The target is L-fucose mutarotase from Chloroflexota.

Target sequence: MRTYGLVINLNDDPKVISEYKKFHKSVWPKVKSDIIDSGITQMKIFIFEATLFMYLEASEDFDFSLLANASKETKEWNKLMSILQVPVSSVKPGEWWHQLEKVYDLKW

Starting nanobody, numbered sequentially along its chain: QVQLVESGGALVQPGGSLRLSCAASGFTISDGFVRWYRQAPGKEREWVAGMLNNDKYVSYEDSVKGRFTISRDDARNTVYLQMNSLKPEDTAVYYCNVLLDEDYWGQGTQVTVSS

Predicted complex (target, then binder):
Amino acid sequence: MRTYGLVINLNDDPKVISEYKKFHKSVWPKVKSDIIDSGITQMKIFIFEATLFMYLEASEDFDFSLLANASKETKEWNKLMSILQVPVSSVKPGEWWHQLEKVYDLKW
Amino acid sequence: QVQLVESGGALVQPGGSLRLSCAASGFTISDGFVRWYRQAPGKEREWVAGMLNNDKYVSYEDSVKGRFTISRDDARNTVYLQMNSLKPEDTAVYYCNVLLDEDYWGQGTQVTVSS
Repeated sequence: MRTYGLVINLNDDPKVISEYKKFHKSVWPKVKSDIIDSGITQMKIFIFEATLFMYLEASEDFDFSLLANASKETKEWNKLMSILQVPVSSVKPGEWWHQLEKVYDLKW
Repeated sequence: QVQLVESGGALVQPGGSLRLSCAASGFTISDGFVRWYRQAPGKEREWVAGMLNNDKYVSYEDSVKGRFTISRDDARNTVYLQMNSLKPEDTAVYYCNVLLDEDYWGQGTQVTVSS
């Protein structure tokens, strides 16, 4: 099992934050199945102010490149989310969610 | 009756400009996601531009960035797409969409970029 932490911001606007939460109360079924089919077994998104933190668990053969062949529905979902989201500063070109360094694991 | 009606599609030379309009009736666009899509012959419909909150939060397809601008006029209940530096590959039927609780689609307007 692999674990990941990722961070992104929302635009700091109450309308943006409320729309983000509204969409995630009922994620489109094809988006959800695409996530599962990629090898992600758990996904939890947390918010503090306008900052989002995502925790992932994935299979041992998971790689983020597997997400490149997303369905049309998932690509459209990501376009909608890109209206709401802002990459953290210092992300590399083409990076959206920034992958965080794991500094502790209880299983170490 | 709920309607979106696109207008402004035309034949234009490469490098030219057009402004598309999309007038909504029967509902108010102010709280929805407003979007433009396009479909070239024999291709799937593709995202062009989208916005939330009057020009403040926008996203564009990479191929139109810097050339196209989405906007809206809430007083006229209308969405716009300003298209500059048009190329032959921009030739398509352009569709307006508003996403509220459900999708609302227009009938489309033809844009042809050809010399």

All structures and binding effects here are computed predictions, and none is an experimental finding.

When G50W and L99V are introduced into the starting nanobody, our first baseline, the complex is predicted to be weaker. G50, in CDR2, only grazes the target's I83, while L99, in CDR3, packs against the target's F23 and L80. The variant has no reliable pose, so we can only infer a cause: tryptophan may not fit where glycine does, or valine may be too short to reach leucine's partners.

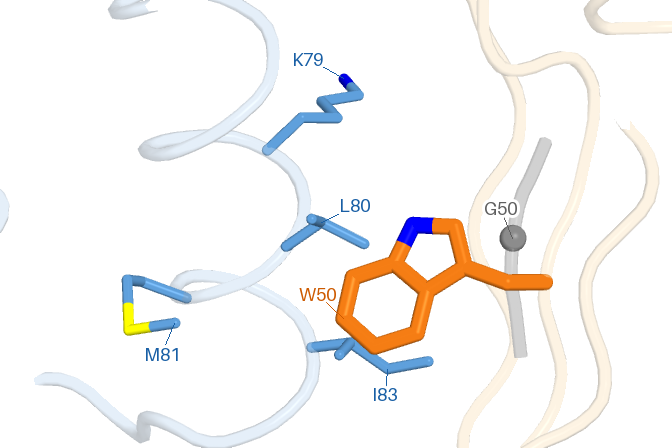
G50W near the target's K79, L80 and I83, with the old side chain gray, the new one orange and target residues blue. Each close-up shows one of several predicted models, with close polar atoms joined by dashes; the description keeps to bonds found in a majority of the models.

If F33Y and L52A are made, the binder is expected to bind far worse. F33, in CDR1, has the widest reach of any binder residue, touching the target's E19, F23, L80, I83 and L84, and L52 rests on the target's K15. Tyrosine adds a hydroxyl to a largely nonpolar patch and alanine removes packing surface, but without a dependable model of the complex we cannot say which matters.

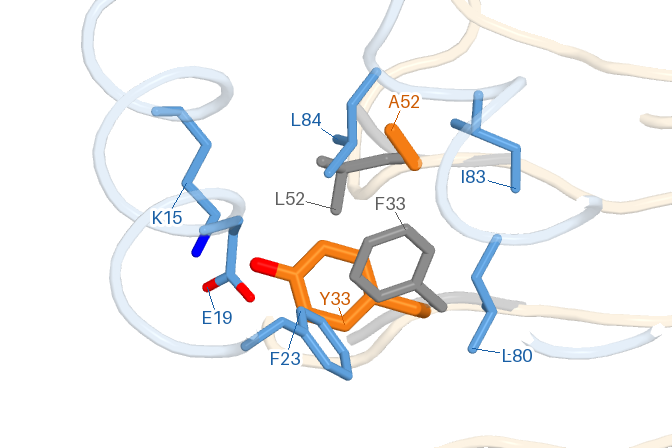
F33Y and L52A overlaid on the earlier pose, with the target's K15, F23 and L80.

For predicted binding, N53Q with S59L is strongly detrimental. In the baseline, N53 lies against the target's K15, and S59 hydrogen bonds to the target's S82 while packing on I83. Leucine cannot make that bond and needs more room, and glutamine pushes its amide one carbon farther out. Either could disturb CDR2, though the variant's placement is too uncertain to tell.

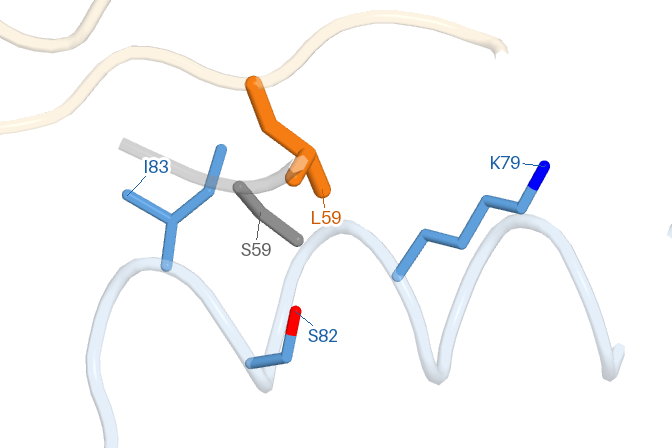
S59L beside the target's K79, S82 and I83.

The variant carrying F33Y and G50A underperforms the baseline in modelled binding, and its position on the target is unresolved. Alanine adds just a methyl group near the target's I83. Glycine may be needed here for its size or its backbone flexibility, but the ring at binder position 33 changes too, so this remains a guess.

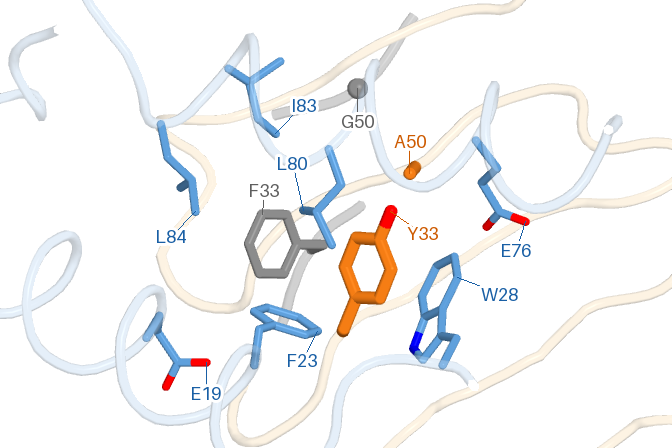
F33Y and G50A among the target's F23, E76, L80 and I83.

As a result of V58T and D103E, predicted affinity is gained, and this variant becomes the baseline. Neither original residue has a steady contact with the target. Afterwards T58, similar in shape to valine but polar, just brushes the target's I83, and E103 still has no partner. The contacts do not explain the gain.

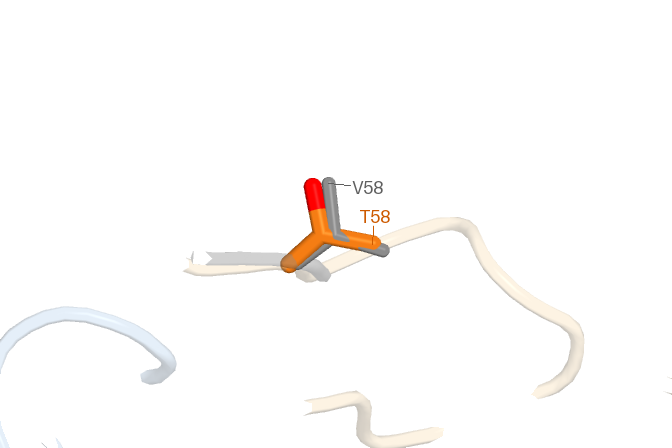
V58T, with no target residue close enough to draw.

When F33I and G50R are introduced, the modelled complex is much weaker and has no trustworthy pose. Isoleucine is nonpolar but lacks the flat ring that lies against the target's F23 and L80. Arginine puts a long, charged chain near the target's I83. All three replacements of G50 so far belong to losing variants, which suggests little room there, although each has a companion substitution.

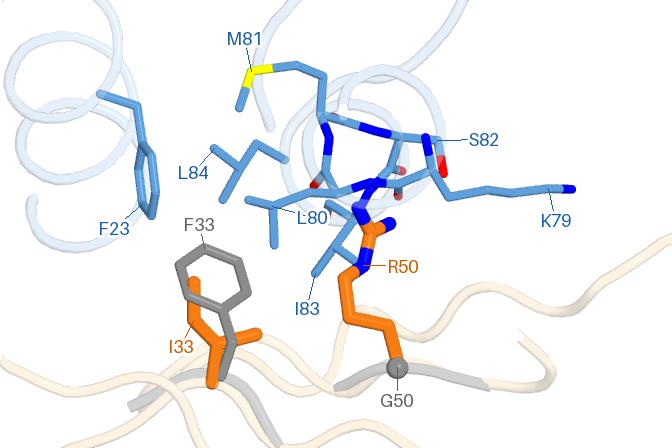
F33I and G50R overlaid on the earlier pose, with the target's F23, L80 and I83.

If F33Y and Y57R are made, the binder is predicted to bind far worse. Y57, in CDR2, packs against the target's N11, D13, V16 and I83 and hydrogen bonds to D13. Arginine might seem a natural partner for that aspartate, yet no convincing complex emerges. Losing the ring's nonpolar contacts may cost more than a charge can repay, though F33Y could also contribute.

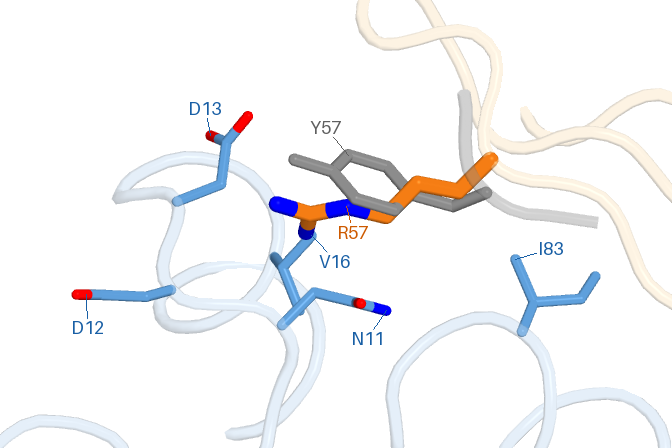
Y57R overlaid on the earlier pose, with the target's N11, D13, V16 and I83.

For modelled binding, F33Y with N53L is beneficial, and both substitutions enter the baseline. N53 has been only skimming the target's K15, whereas L53 packs against K15, V16 and E19. Leucine plausibly suits this spot because lysine and glutamate have nonpolar stems beneath their charged tips. Y33 keeps the target's F23 and L80, gives up E19, I83 and L84, and gains W28 and a hydrogen bond to E76.

The whole pose shifts. The binder's L52 now reaches the target's E19 and F23. The binder's W47 gains a hydrogen bond to E76 but leaves L80 and I83, and its Y37 stops packing on E76. F33Y appears in three earlier losing variants, so its value may depend on its companion, and neither substitution can be credited alone.

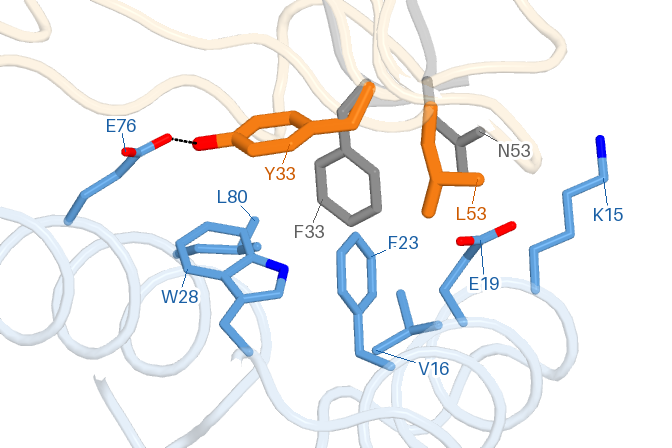
F33Y and N53L with the target's K15, V16, E19, W28 and E76, the old binder overlaid on the new pose.

The variant with L53F and L99I underperforms this baseline in predicted binding. F53 touches the same target residues as leucine, K15, V16 and E19, so its ring adds no partner. L99, which in the shifted pose packs on the target's W28, becomes an isoleucine that hardly reaches it. The binder's L52 also loses the target's L80 and L84. Thinner nonpolar packing is a likely cause.

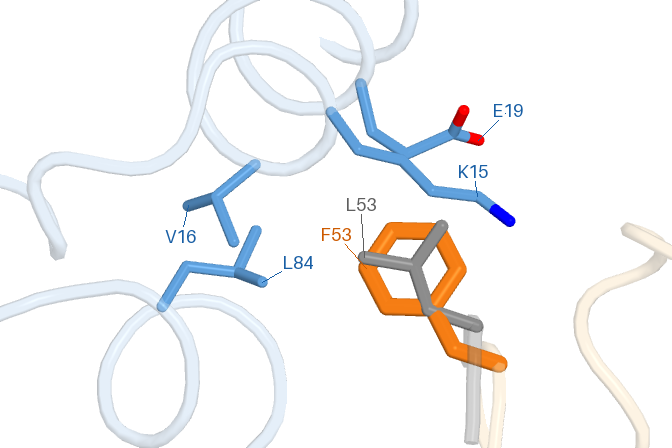
L53F beside the target's K15, V16, E19 and L84.

As a result of I29V and S59V, computed affinity is gained, and both are carried forward. Binder position 29 has no steady target contact before or after. S59, no longer bonded to the target's S82 in this pose, packs on K79 and I83, and V59 keeps both. A compact nonpolar group may suit the lysine stem and the isoleucine better than a hydroxyl does. The earlier leucine may have been too large, but it was tried in another pose and with another companion.

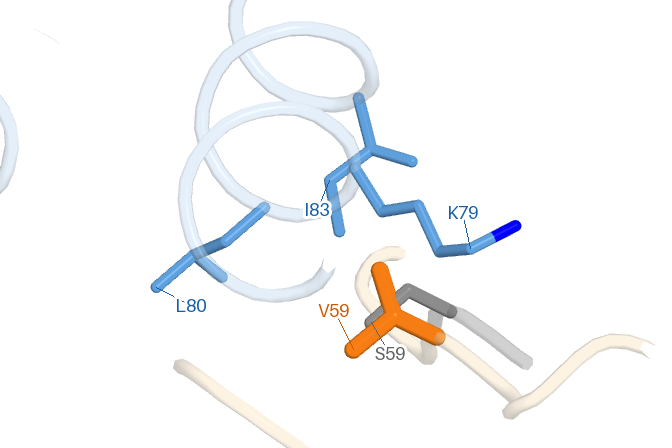
S59V against the target's K79, L80 and I83.

When T58W and L99E are introduced, the complex is predicted to be much weaker. W58 grazes the target's I83 just as threonine does, gaining nothing for its bulk. E99 swaps packing on the target's W28 for a hydrogen bond to it, and the binder's L52 loses the target's L84. A new hydrogen bond need not mean a better interface: a carboxylate is costly to pull out of water, and one bond may not cover that cost.

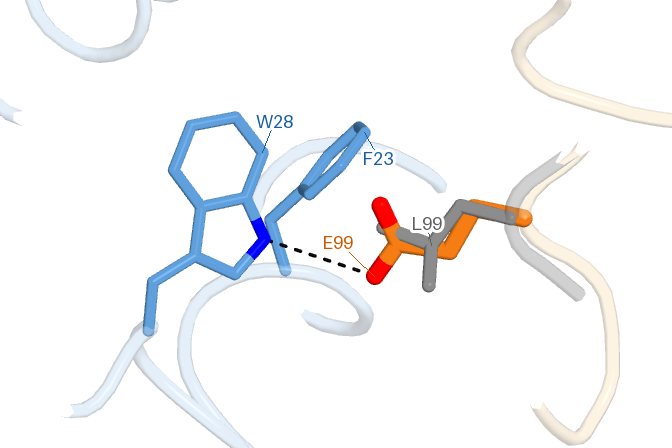
L99E near the target's F23 and W28.

If Y33R and T58G are made, the binder is expected to bind far worse, with no well-defined pose. Arginine could in principle pair with the target's E76, but it removes the ring that packs on F23, W28 and L80. Glycine may loosen the backbone at binder position 58, which has little direct contact to lose. The missing ring seems the likelier cause.

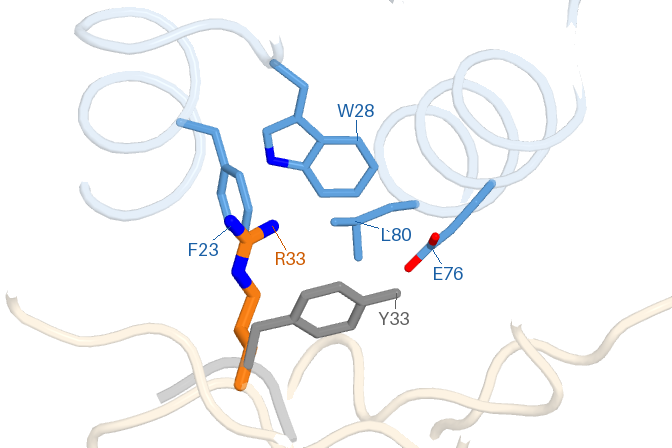
Y33R overlaid on the earlier pose, with the target's F23, W28, E76 and L80.

For predicted binding, L52M with Y57R is strongly detrimental, and the variant cannot be placed reliably. In the baseline, L52 packs on the target's E19, F23, L80 and L84, and Y57 now lies on V16, I83 and L84. Methionine stays nonpolar, but arginine brings a charge to three hydrocarbon side chains. This second large loss with Y57R suggests that the ring matters in either pose.

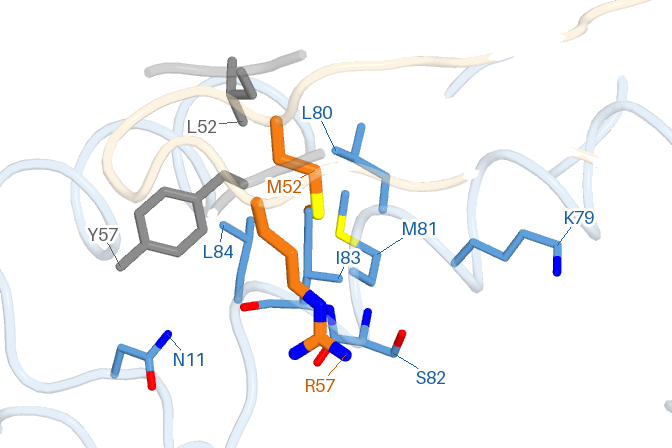
L52M and Y57R overlaid on the earlier pose, with the target's L80, I83 and L84.

The variant combining L52M and L53W underperforms the baseline in modelled binding. M52 retains all of leucine's partners, and W53 keeps the target's K15, V16 and E19 while adding L84, so the contacts alone do not explain the loss. Methionine's flexibility or tryptophan's bulk may make for a poorer fit. The pose survives with M52 here, which points toward Y57R as the larger problem in the previous variant.

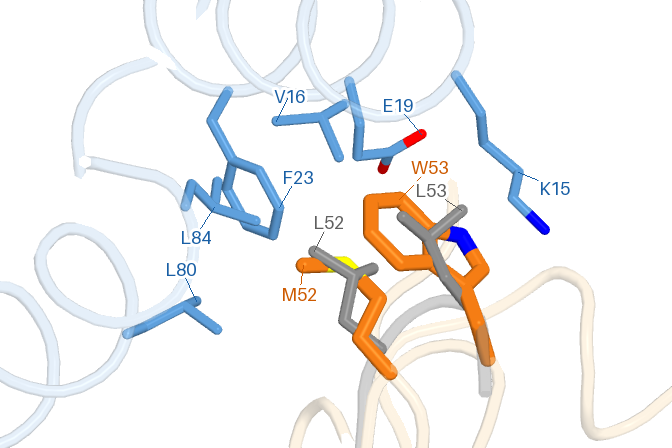
L52M and L53W with the target's K15, V16, E19, F23, L80 and L84.

As a result of D31N and Y33R, much of the predicted affinity is lost. D31, in CDR1, makes only glancing contact with the target's K22, so neutralizing it probably sacrifices at most a weak attraction. Y33R again leaves no credible pose, now with a different companion, which strengthens the inference that the target's F23, W28 and L80 favor a ring.

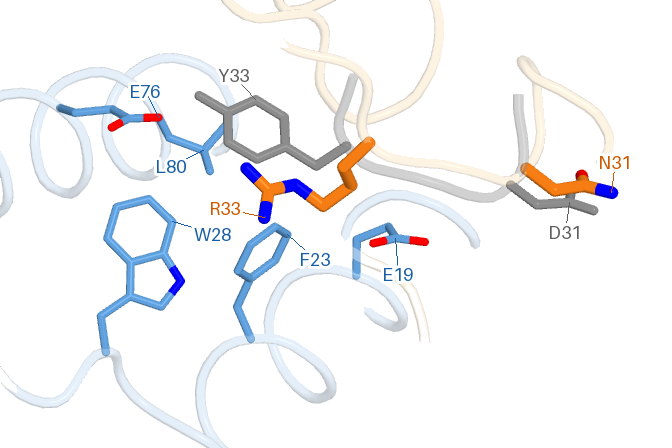
D31N and Y33R overlaid on the earlier pose, with the target's F23, W28, E76 and L80.

When Y33K and L53Y are introduced, the modelled complex is far weaker and its geometry is uncertain. Lysine, like arginine, offers the target's E76 a charge but cannot replace a broad aromatic face. Tyrosine is the third aromatic tried in place of L53, against the target's K15, V16 and E19, and none appears in an improved variant.

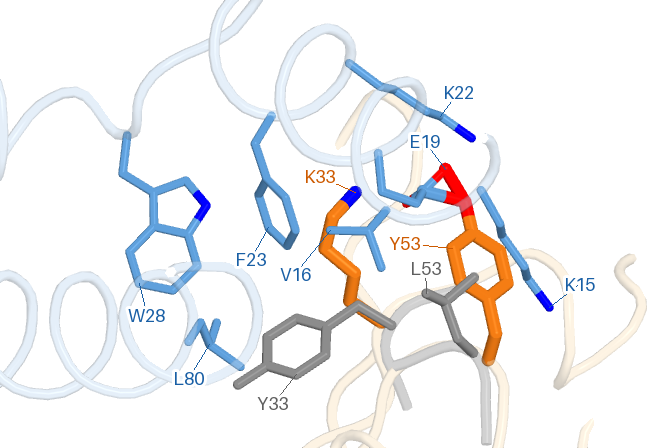
Y33K and L53Y among the target's K15, V16, E19, F23 and W28.

If R35E and L52E are made, the binder is predicted to bind far worse, and no clear pose remains. R35 forms a salt bridge with the target's E76, and reversing its charge should turn attraction into repulsion. E52 would put another negative charge beside the target's E19 and against the nonpolar F23, L80 and L84. Either change could be enough.

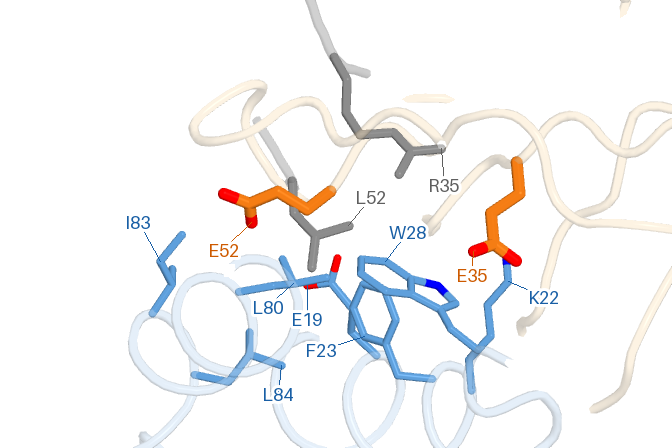
R35E and L52E near the target's E19, F23, L80 and L84.

For computed binding, Y33M with L99P is strongly detrimental, leaving the binder without a dependable placement. Methionine is nonpolar but has neither tyrosine's ring nor its hydroxyl for the target's E76. Proline shortens the side chain facing the target's W28 and constrains the CDR3 backbone. Both original residues pack on W28, so the pair may strip that tryptophan of its partners.

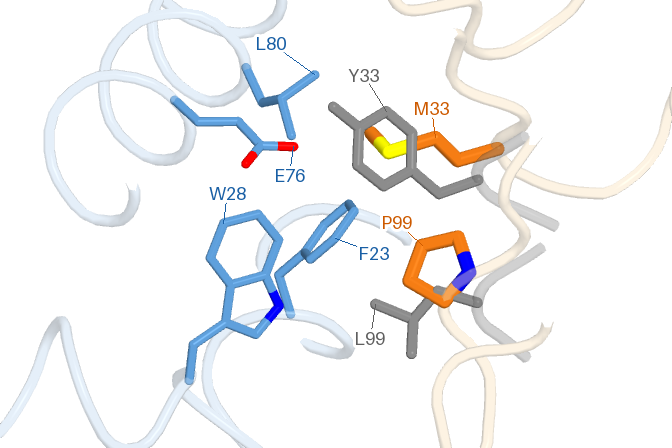
Y33M and L99P with the target's F23, W28, E76 and L80.

The variant with D31T and Y33K falls far below the baseline in predicted binding and yields no reliable complex. Threonine removes a charge at the edge of the interface, near the target's K22. Lysine once more takes away the ring that lies on the target's F23, W28 and L80. Every variant without an aromatic residue at binder position 33 shows a large loss, so Y33K is the more plausible cause.

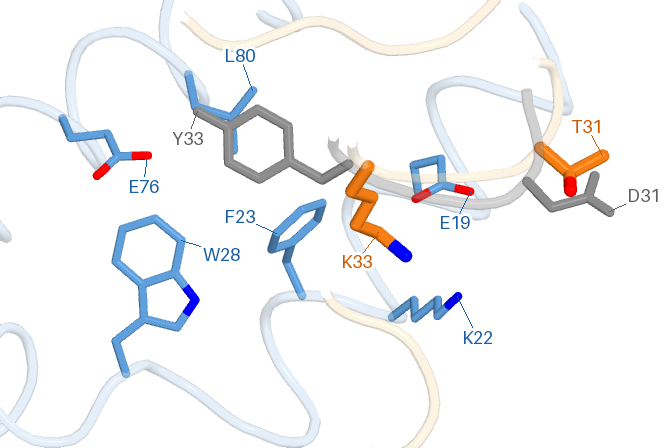
D31T and Y33K overlaid on the earlier pose, with the target's K22, F23, W28 and E76.

The best design overall carries I29V, F33Y, N53L, V58T, S59V and D103E. It is predicted to bind far better than the starting nanobody, and its interface is modelled with confidence.

Final sequence: QVQLVESGGALVQPGGSLRLSCAASGFTVSDGYVRWYRQAPGKEREWVAGMLLNDKYTVYEDSVKGRFTISRDDARNTVYLQMNSLKPEDTAVYYCNVLLDEEYWGQGTQVTVSS

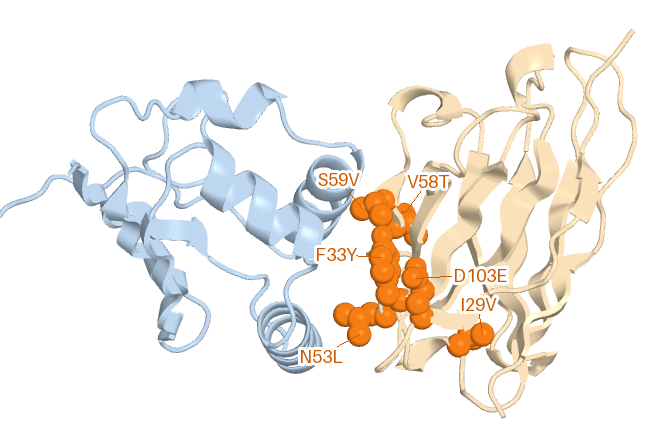
The final complex, with the target pale blue, the binder pale orange and the side chains that differ from the start as orange spheres.

The predictions favor a binder that covers this target's mostly helical, nonpolar patch with closely fitted side chains. Binder position 33 needs an aromatic ring, here a tyrosine that packs on the target's F23, W28 and L80 and hydrogen bonds to E76. Leucines do best at binder position 52, against the target's E19, F23, L80 and L84; at 53, against K15, V16 and E19; and at 99, against W28. The binder's Y57 and compact V59 cover the target's I83 and its neighbors.

Polar contacts border this core. The binder's R35 and W47 both engage the target's E76, while the binder's E46 and D62 form salt bridges with the target's K72 and K79, respectively. Of these four binder residues, only R35 is varied.

The predictions disfavor new charges at binder positions 33, 52, 57 and 99, a charge reversal at 35, aromatics at 53 and, in the starting pose, anything larger than glycine at 50. Because all substitutions come in pairs, these preferences are inferences, firmest where several variants agree.